# Design review: a nanobody against an MBL fold metallo-hydrolase

Target, an MBL fold metallo-hydrolase from Archaeoglobus: MKLKSRGCNVYFVEIKGKSFLIDTGTDGRLVAKQVKELDGVLITHAHFDHVAGVRELEKVFGCPIYVHPHDAPYLLGEKEFSFHGVIGKMVKMLEKLFRFTPPENVRSILEVDANVVHTPGHTPGSVCIFVNENAYCGDLLRGGGKLSRKEFCSDYEKYLNSVKLFLSLDWKKAFPGHGSGIDKSTKIKIT

Starting binder, a nanobody, numbered sequentially along its chain: QVQLQESGGGLVQAGGSLRLSCAGSGRTSGLTRMAWFRQAPGKEREFVSSINVYTGSTVYRDSVKGRFTIARDNAANAVYLQMNSLKPEDTAVYYCAAFFLLATGGYWGQGTQVTVSS

Folding the sequences together gives this model.
């Protein structure tokens, strides 16, 4: 279920009787008002617009924050993403204005009893989370099946390989971090 | 359905080594990753290591990094955990897990006991 959010799409899912959010957006209080209980927050990748609400959600629900180990250093504020070009530098400067407080209870997303596929390239620790036939793909694809911008990818060659992998997998609907859902039966042109 | 069978557990002295094996049988279509978890008495099950089916990339819990090695035999649909420099705190039941597309969660073996004596 897609929630009302800012910065990115935020989804509420149930996995084996437990309740999770997928990403947080930039306004954790807005997201927190829409859910009663959480067993955890699943992070698709550690870019600011996906994690900025994480500390507020952690405080409200007392739940763990799950991220791929390759993105954990960025979520914990131990590393910073390098963005390319003038636009990337401007985005990084704006992120510094929004004081980020790292979460305290971070665990590997590979600990969750869920189908998680590592799809590196947009960030080192980008993942797709599969719940039945639905794929929560973060910024691997944007709404309408569009590619993410090269300027925001940590490794664009790996990113393209991860897109090819994802399109080869047997999902029916993809729910991206930005824009509308993607039906796999719809022909998606990558080039 | 997939059936997972762990083997290779046992009693070993601190500083010793064991190799765990996990043999999968049944459908392999849609397999995305295989993993080892462990559970000590009175504690929650905890992650040990996993391997990505598509890239072969491996991830380890910090406390076992450099001591444990996960490997997968794609042809045999098997995964192994080489455990070196074992410590008493590694004592647990070790579980193999396999994760598939179109399933909500993982499929789990029955577990194998590892006991490390001082």
């Amino acid at each position: 279920m897609k929630l009302k959010s800012r910065g990115c799409n935020v989804y509420f899912v149930e996995i084996k009787g437990k309740s999770f959010l997928i990403d947080t957006g930039t306004d954790g209080r807005l997201v927190a008002k829409q859910v009663k209980e959480l067993d955890g927050v699943l992070i698709t990748h550690a870019h600011f617009d996906h994690v900025a609400g994480v500390r507020e959600l952690e405080k409200v629900f007392g739940c763990p924050i799950y991220v791929h180990p390759h993105d954990a250093p960025y979520l914990l504020g131990e590393k910073e993403f390098s963005f390319h070009g003038v636009i990337g530098k401007m985005v990084k400067m704006l992120e510094k204005l929004f004081r980020f407080t790292p979460p305290e209870n971070v665990r590997s997303i590979l600990e969750v009893d869920a189908n998680v596929v590592h799809t590196p390239g947009h960030t080192p620790g980008s993942v797709c989370i599969f719940v039945n036939e639905n794929a929560y793909c973060g910024d691997l694809l944007r709404g309408g099946g569009k590619l993410s911008r090269k300027e925001f990818c940590s490794d664009y060659e790996k990113y393209l390989n991860s897109v090819k992998l994802f399109l080869s997998l047997d999902w029916k609907k993809a729910f991206p971090g930005h824009g509308s859902g993607i039906d796999k039966s719809t022909k998606i042109k990558i080039t | 359905q997939v059936q997972l069978q762990e083997s290779g557990g046992g009693l070993v002295q601190a500083g010793g080594s064991l190799r765990l094996s996990c043999a999968g049988s049944g459908r392999t279509s849609g397999l995305t990753r295989m993993a080892w978890f462990r559970q000590a008495p009175g504690k929650e099950r905890e992650f040990v290591s996993s391997i990505n089916v598509y890239t072969g990339s491996t991830v380890y819990r910090d406390s076992v990094k450099g001591r444990f090695t996960i490997a997968r035999d794609n042809a045999a649909n098997a995964v192994y955990l080489q455990m070196n420099s074992l410590k008493p705190e590694d004592t647990a039941v070790y579980y193999c897990a396999a994760f598939f597309l179109l399933a909500t969660g993982g499929y789990w073996g029955q577990g194998t006991q590892v006991t490390v004596s001082s």

Structures and outcomes here are computed, not measured: each binding label rests on how the interface scores in a predicted structure.

## T32A, R33Y and L102Q

With T32A, R33Y and L102Q, the binder is expected to bind far less tightly than the starting nanobody, which remains the parent. In CDR1, the parent's Thr32 hydrogen-bonds to the target's Asn115 and packs against its Val117. The Arg33 side chain bonds to the target's backbone at Leu110, Ala114 and Val116, and Leu102 in CDR3 rests on the target's Glu133. None of the three replacements is placed with confidence. One likely factor is that alanine's side chain cannot hydrogen-bond to Asn115, but the mutations are not separated.

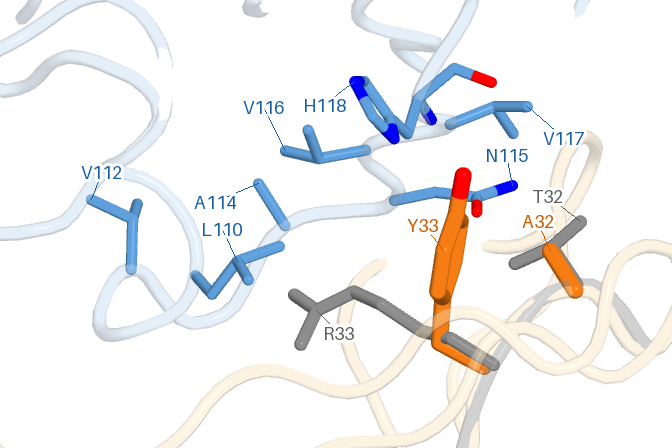
Close-up of R33Y and T32A laid onto the parent's pose, with old side chains gray, new ones orange and target residues blue, including Leu110, Ala114, Asn115 and Val117. Dashes in these pictures mark polar contacts in a single prediction; the text goes by what most predictions agree on, which may be fewer bonds.

## V59L and F99T

As a result of V59L and F99T, predicted affinity decreases sharply, and the parent is unchanged. Val59 in CDR2 packs on the target's Pro69 and Leu110, while Phe99 in CDR3 covers the target's Asp113 and Ala114. The model gives no trustworthy position for either new side chain. Threonine has no aromatic ring to cover that surface, which may matter here, though V59L could also contribute.

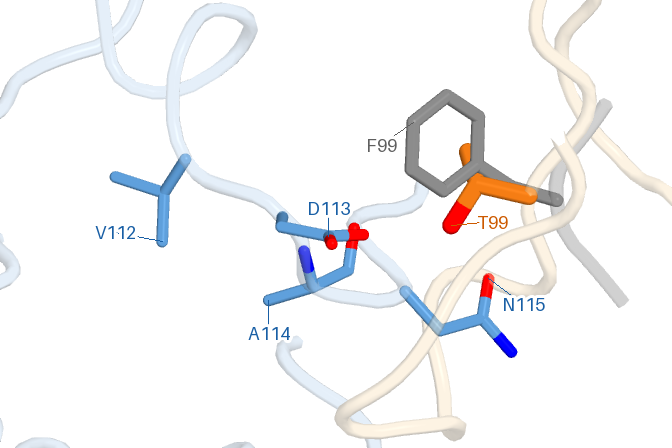
Close-up of F99T laid onto the parent's pose, with target residues Val112, Asp113, Ala114 and Asn115.

## L102G

Variant L102G is annotated as affinity-enhancing, by prediction, and becomes the new parent. Leu102 in CDR3 packs on the target's Glu133. Gly102 gives up that contact and instead forms a backbone-to-backbone hydrogen bond with the target's Asn132. A greasy side chain gains little from a charged neighbor, so losing it probably costs little.

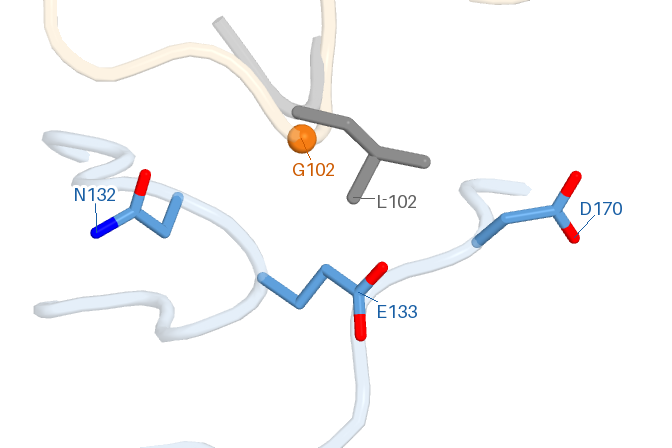
Close-up of L102G, with target residues Asn132, Glu133 and Asp170.

## F100T, L101V and T104L

Swapping in F100T, L101V and T104L is predicted to leave the binder a much weaker binder of the target, so the L102G design stays the parent. All three positions lie in CDR3. The parent's Phe100 makes a backbone hydrogen bond to the target's Asn115, Leu101 packs on the target's Phe130 and Leu169, and Thr104 packs on Ile15 and hydrogen-bonds to Asn132. The mutant's new residues have no reliable placement. Leucine at 104 cannot replace threonine's side-chain hydrogen bond, a plausible part of the loss.

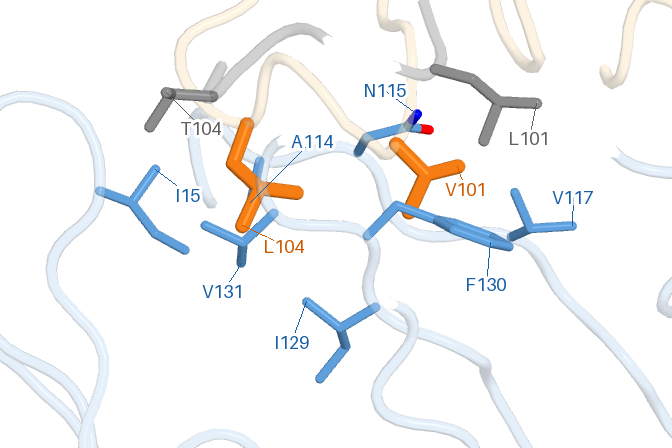
Close-up of L101V and T104L laid onto the parent's pose, with target residues including Ile15, Asn115, Val117 and Phe130.

## G105P

With G105P, the binder is expected to bind far less tightly, and the parent is kept. Gly105 in CDR3 sits lightly against the target's Ile15, Lys16, Asp113 and Ala114. Pro105 packs more fully on Lys16, but the neighboring Gly106 loses its backbone hydrogen bond to that same lysine. Proline's ring restricts the backbone, so the loop may no longer adopt the shape the parent uses.

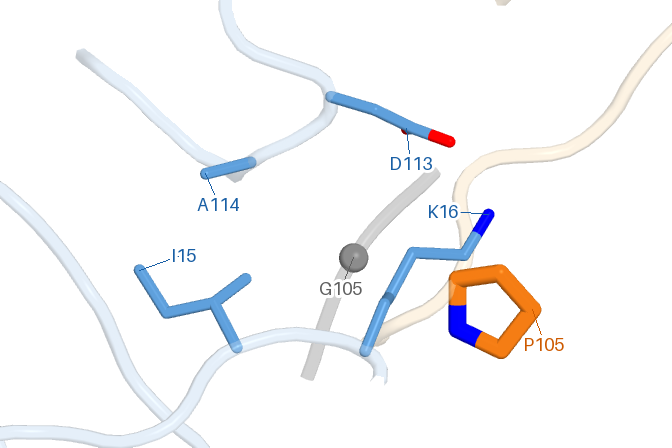
Close-up of G105P, with target residues Ile15, Lys16, Asp113 and Ala114.

## S57D, F99N and L101I

As a result of S57D, F99N and L101I, predicted affinity drops steeply, and the parent stands. Ser57 in CDR2 has only light contact with the target's His118. Phe99 packs on the target's Asp113, Ala114 and Asn115, and Leu101 on Phe130 and Leu169. The replacements cannot be located with confidence. F99N trades an aromatic ring for a small polar group, a likely weakness, but this mutant alone cannot show which mutation does the damage.

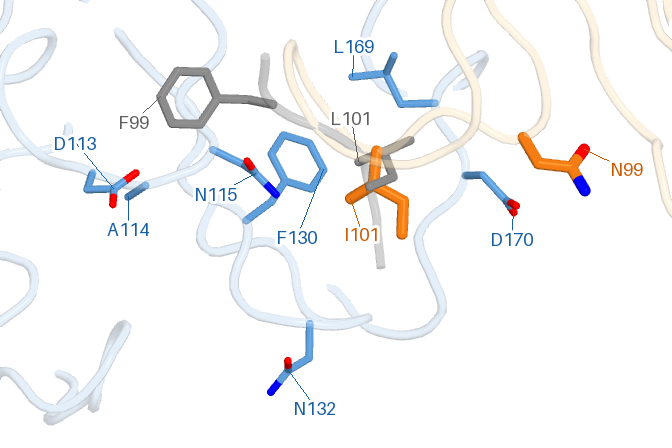
Close-up of L101I and F99N, with target residues including Asp113, Asn115, Phe130 and Leu169.

## F99N

Variant F99N is annotated as strongly affinity-lowering, again by prediction, and the parent does not change. This is one mutation from the previous mutant, tested alone. Phe99's packing on the target's Asp113, Ala114 and Asn115 is replaced by an asparagine with no dependable pose. Losing the aromatic surface is the likely reason. F99N is therefore enough by itself for a large predicted loss, leaving S57D and L101I unjudged.

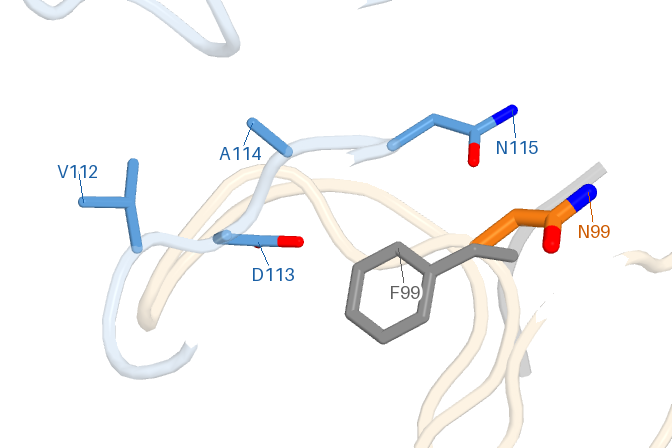
Close-up of F99N laid onto the parent's pose, with target residues Val112, Asp113, Ala114 and Asn115.

## S50G, F99V and L101E

Swapping in S50G, F99V and L101E is predicted to leave the binder a far weaker binder of the target; the parent remains. Ser50 in CDR2 lies lightly against the target's Leu110, Phe99 packs on Asp113, Ala114 and Asn115, and Leu101 packs on Phe130 and Leu169. The new side chains are all modelled without confidence. L101E would set a negative charge against greasy target residues, a probable penalty, while F99V again removes the ring. The shares cannot be divided.

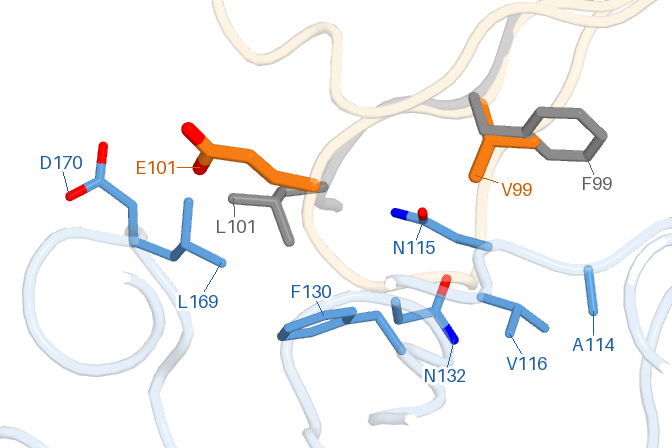
Close-up of L101E and F99V laid onto the parent's pose, with target residues including Ala114, Asn115, Phe130 and Leu169.

## N52E and T104P

With N52E and T104P, the binder is expected to bind more tightly, and this mutant becomes the parent. Asn52 in CDR2 only grazes the target's Val117 and His118, whereas Glu52 packs on His118. In CDR3, Pro104 gives up threonine's packing on the target's Ile15 and its hydrogen bond to Asn132, keeping only light contacts. An acidic side chain may suit His118, which can carry a positive charge. The contacts favor N52E as the helpful half, but the pair is not tested apart.

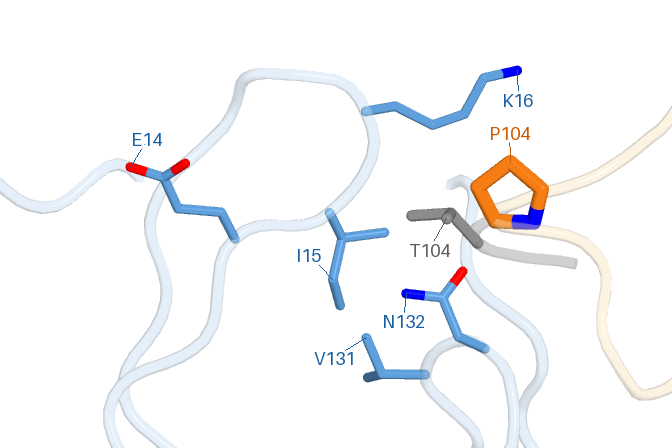
Close-up of T104P, with target residues Glu14, Ile15, Lys16, Val131 and Asn132.

## L101F and G106T

As a result of L101F and G106T, predicted affinity falls by a large margin, so the N52E and T104P design is still the parent. Leu101 packs on the target's Phe130, Leu169 and Asp170; Phe101 keeps Phe130 and Asp170 but exchanges Leu169 for Trp171. Gly106's backbone hydrogen bond to the target's Asp113 gives way to a hydrogen bond from Thr106 to the same residue. Phenylalanine's extra bulk may fit poorly, but these modest contact changes do not really explain so large a drop.

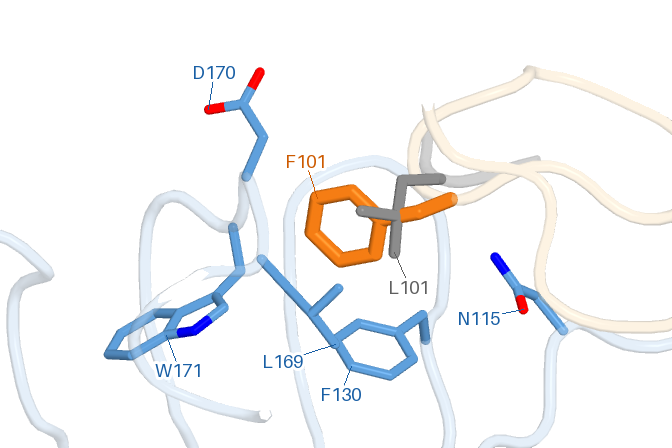
Close-up of L101F, with target residues Asn115, Phe130, Leu169, Asp170 and Trp171.

## S57R and F100N

Variant S57R and F100N is annotated as strongly affinity-lowering in the predictions, and the parent holds its place. Ser57 is only lightly in touch with the target's His118, and Phe100 makes its backbone hydrogen bond to Asn115. Neither Arg57 nor Asn100 is confidently placed. Arginine's positive charge offers His118 no obvious attraction, which may count against it, but F100N could be equally to blame.

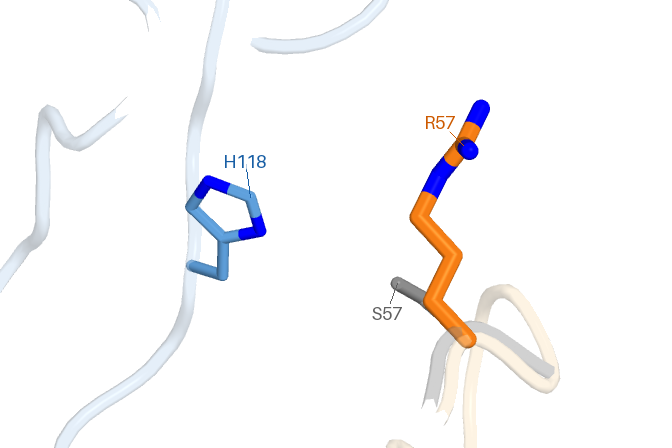
Close-up of S57R laid onto the parent's pose, with target residue His118.

## T32Q, E52F and G102S

Swapping in T32Q, E52F and G102S is predicted to leave the binder a much weaker binder of the target, and the parent is retained. Gln32 keeps threonine's hydrogen bond to the target's Asn115 and its packing on Val117. Phe52 packs on Leu110, Val117 and His118, where Glu52 packs on His118 alone. Ser102 makes only light contacts with Asn115, Asn132 and Asp170. Meanwhile, Arg33 loses its hydrogen bond to the backbone of the target's Val116. E52F also removes the negative charge beside His118, a possible cost that the added packing does not repay.

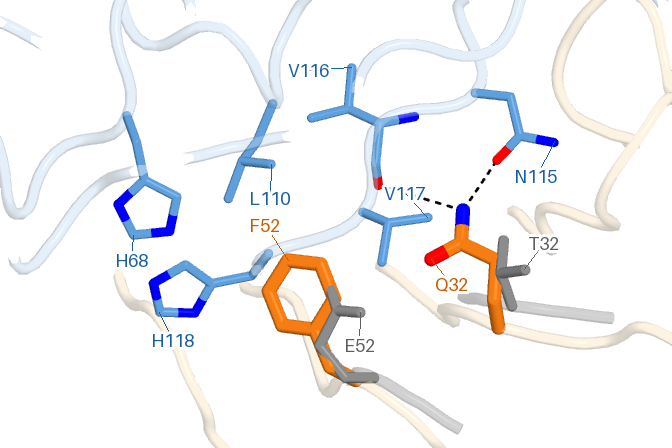
Close-up of E52F and T32Q, with target residues including Leu110, Asn115, Val117 and His118.

## R33N and L101K

With R33N and L101K, the binder is expected to bind far less tightly, and the parent carries on. Arg33 packs on the target's Leu110 and bonds through its side chain to the backbone of Ala114 and Val116. Leu101 packs on Phe130, Leu169 and Asp170. Both substitutes lack a confident position. Asparagine is shorter than arginine and uncharged, so it probably cannot make the same set of contacts, but L101K may also hurt.

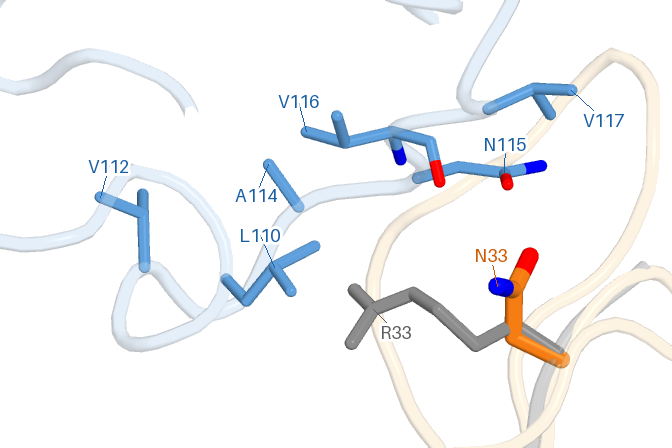
Close-up of R33N laid onto the parent's pose, with target residues including Leu110, Ala114 and Val116.

## E52Y

As a result of E52Y, predicted affinity decreases, plainly but less drastically than in the preceding mutant, and the parent stays. Tyr52 packs on the target's Val117 and His118 and hydrogen-bonds to the backbone of Val116. In exchange, Arg33 loses its own bond to that backbone and its packing on Leu110. The new contacts seem to come at the arginine's expense, and the negative charge near His118 is gone too.

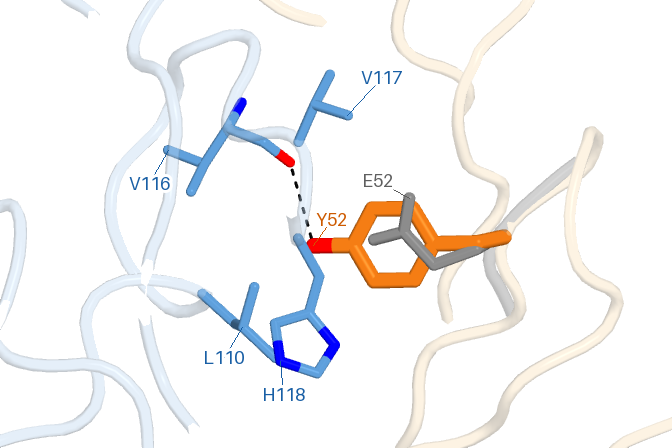
Close-up of E52Y, with target residues Leu110, Val116, Val117 and His118.

## T32S, F99Q and F100I

Variant T32S, F99Q and F100I is annotated as strongly affinity-lowering, by prediction, and the parent is unchanged. Ser32 loses the hydrogen bond to the target's Asn115 and only brushes Val117. Gln99 packs on Asn115 and bonds to the backbone of Val116, but leaves Asp113 and Ala114. Ile100 loses the backbone hydrogen bond to Asn115. Leu101 gains packing on Asn115 and Val117, while Arg33 loses its bonds to the backbone of Ala114 and Val116, and Phe37 its packing on Glu111. Glutamine's polar chain is probably a poor substitute for an aromatic ring, though the losses spread well beyond it.

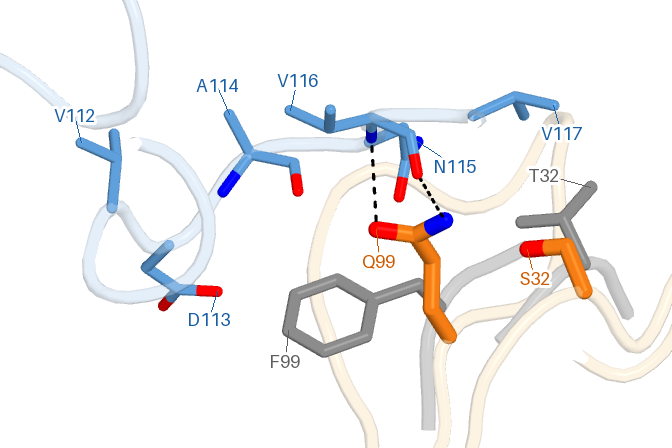
Close-up of F99Q and T32S, with target residues including Asp113, Ala114, Asn115 and Val117.

## G105D

Swapping in G105D is predicted to leave the binder a far weaker binder of the target, so the parent remains. Gly105 sits lightly against the target's Lys16, Asp113 and Ala114, and Asp105 has no settled pose. A second negative charge near the target's Asp113 is likely to be unwelcome, even with Lys16 close by.

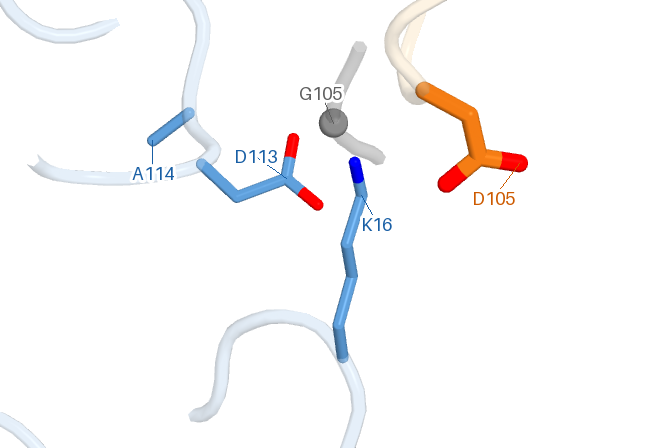
Close-up of G105D, with target residues Lys16, Asp113 and Ala114.

## E52D, F99W and P104T

With E52D, F99W and P104T, the binder is expected to bind more tightly, and this mutant replaces the parent. Asp52 still packs on the target's His118 and adds a hydrogen bond to its backbone. Trp99 packs on Ala114 and Asn115 and hydrogen-bonds to Asp113 and to the backbone of Ala114. Thr104 restores the packing on Ile15 and the hydrogen bond to Asn132. Elsewhere, Thr32 packs on Asn115, Ser50 on Leu110, and Ser57 hydrogen-bonds to His118, while Arg33 loses its bond to the backbone of Val116. Tryptophan keeps an aromatic surface and adds a hydrogen-bonding group, a likely advantage, but the three mutations share the credit.

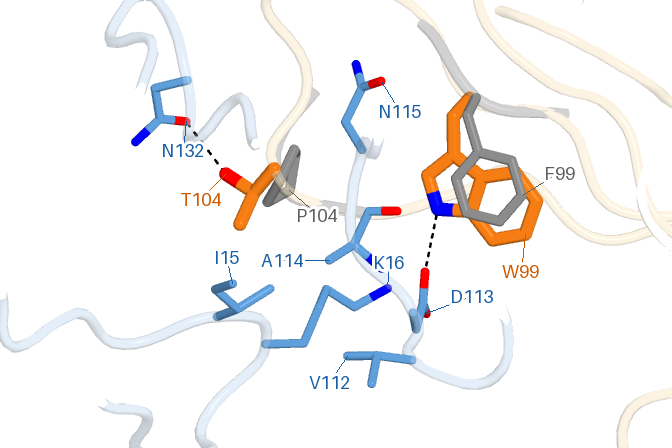
Close-up of F99W and P104T, with target residues including Ile15, Asp113, Ala114, Asn115 and Asn132.

## The best design

The last mutant is the best overall, and it is predicted to bind far more tightly than the starting nanobody. It differs from the start by N52D, F99W and L102G; position 104 is back to threonine.

Final binder: QVQLQESGGGLVQAGGSLRLSCAGSGRTSGLTRMAWFRQAPGKEREFVSSIDVYTGSTVYRDSVKGRFTIARDNAANAVYLQMNSLKPEDTAVYYCAAWFLGATGGYWGQGTQVTVSS

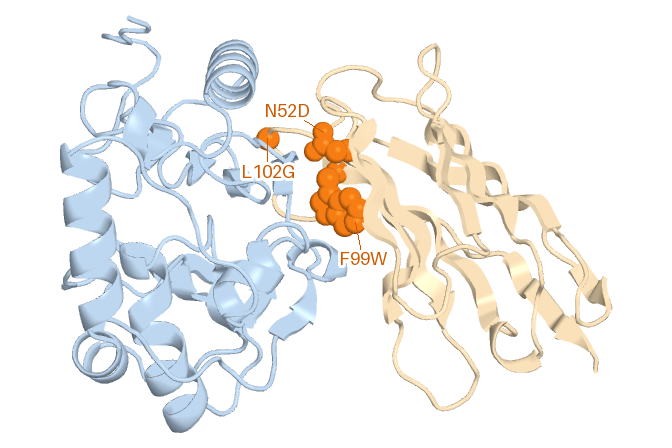
The whole final complex, with the target pale blue, the binder pale orange and the side chains that differ from the start shown as orange spheres.

## What this target wants from a binder

The predictions favor a large aromatic side chain at binder position 99, against the target's Asp113, Ala114 and Asn115. Asparagine fails there alone, threonine, valine and glutamine fail in company, and tryptophan appears in the best design. They also favor glycine at 105, where proline and aspartate each cause a large loss alone, and at 102, where removing leucine helps.

At position 52, an acidic residue facing the target's His118 looks best. Glutamate and aspartate both arrive in improved combinations, while tyrosine is worse alone and phenylalanine sits in a losing group.

Other preferences are less certain because the evidence comes only from combined mutations. Keep Arg33 for its bonds to the target's backbone, and Leu101 for its packing on Phe130 and Leu169: every substitute tried at either position belongs to a much weaker mutant. Thr32, Ser57 and Phe100 are also safer left alone. Position 104 remains open, since proline and threonine each appear in an improved design, though threonine makes the fuller contacts.

Above all, avoid small or polar replacements at 99, any side chain at 105, and trading the acid at 52 for an aromatic ring, even when the new residue appears to make more contacts.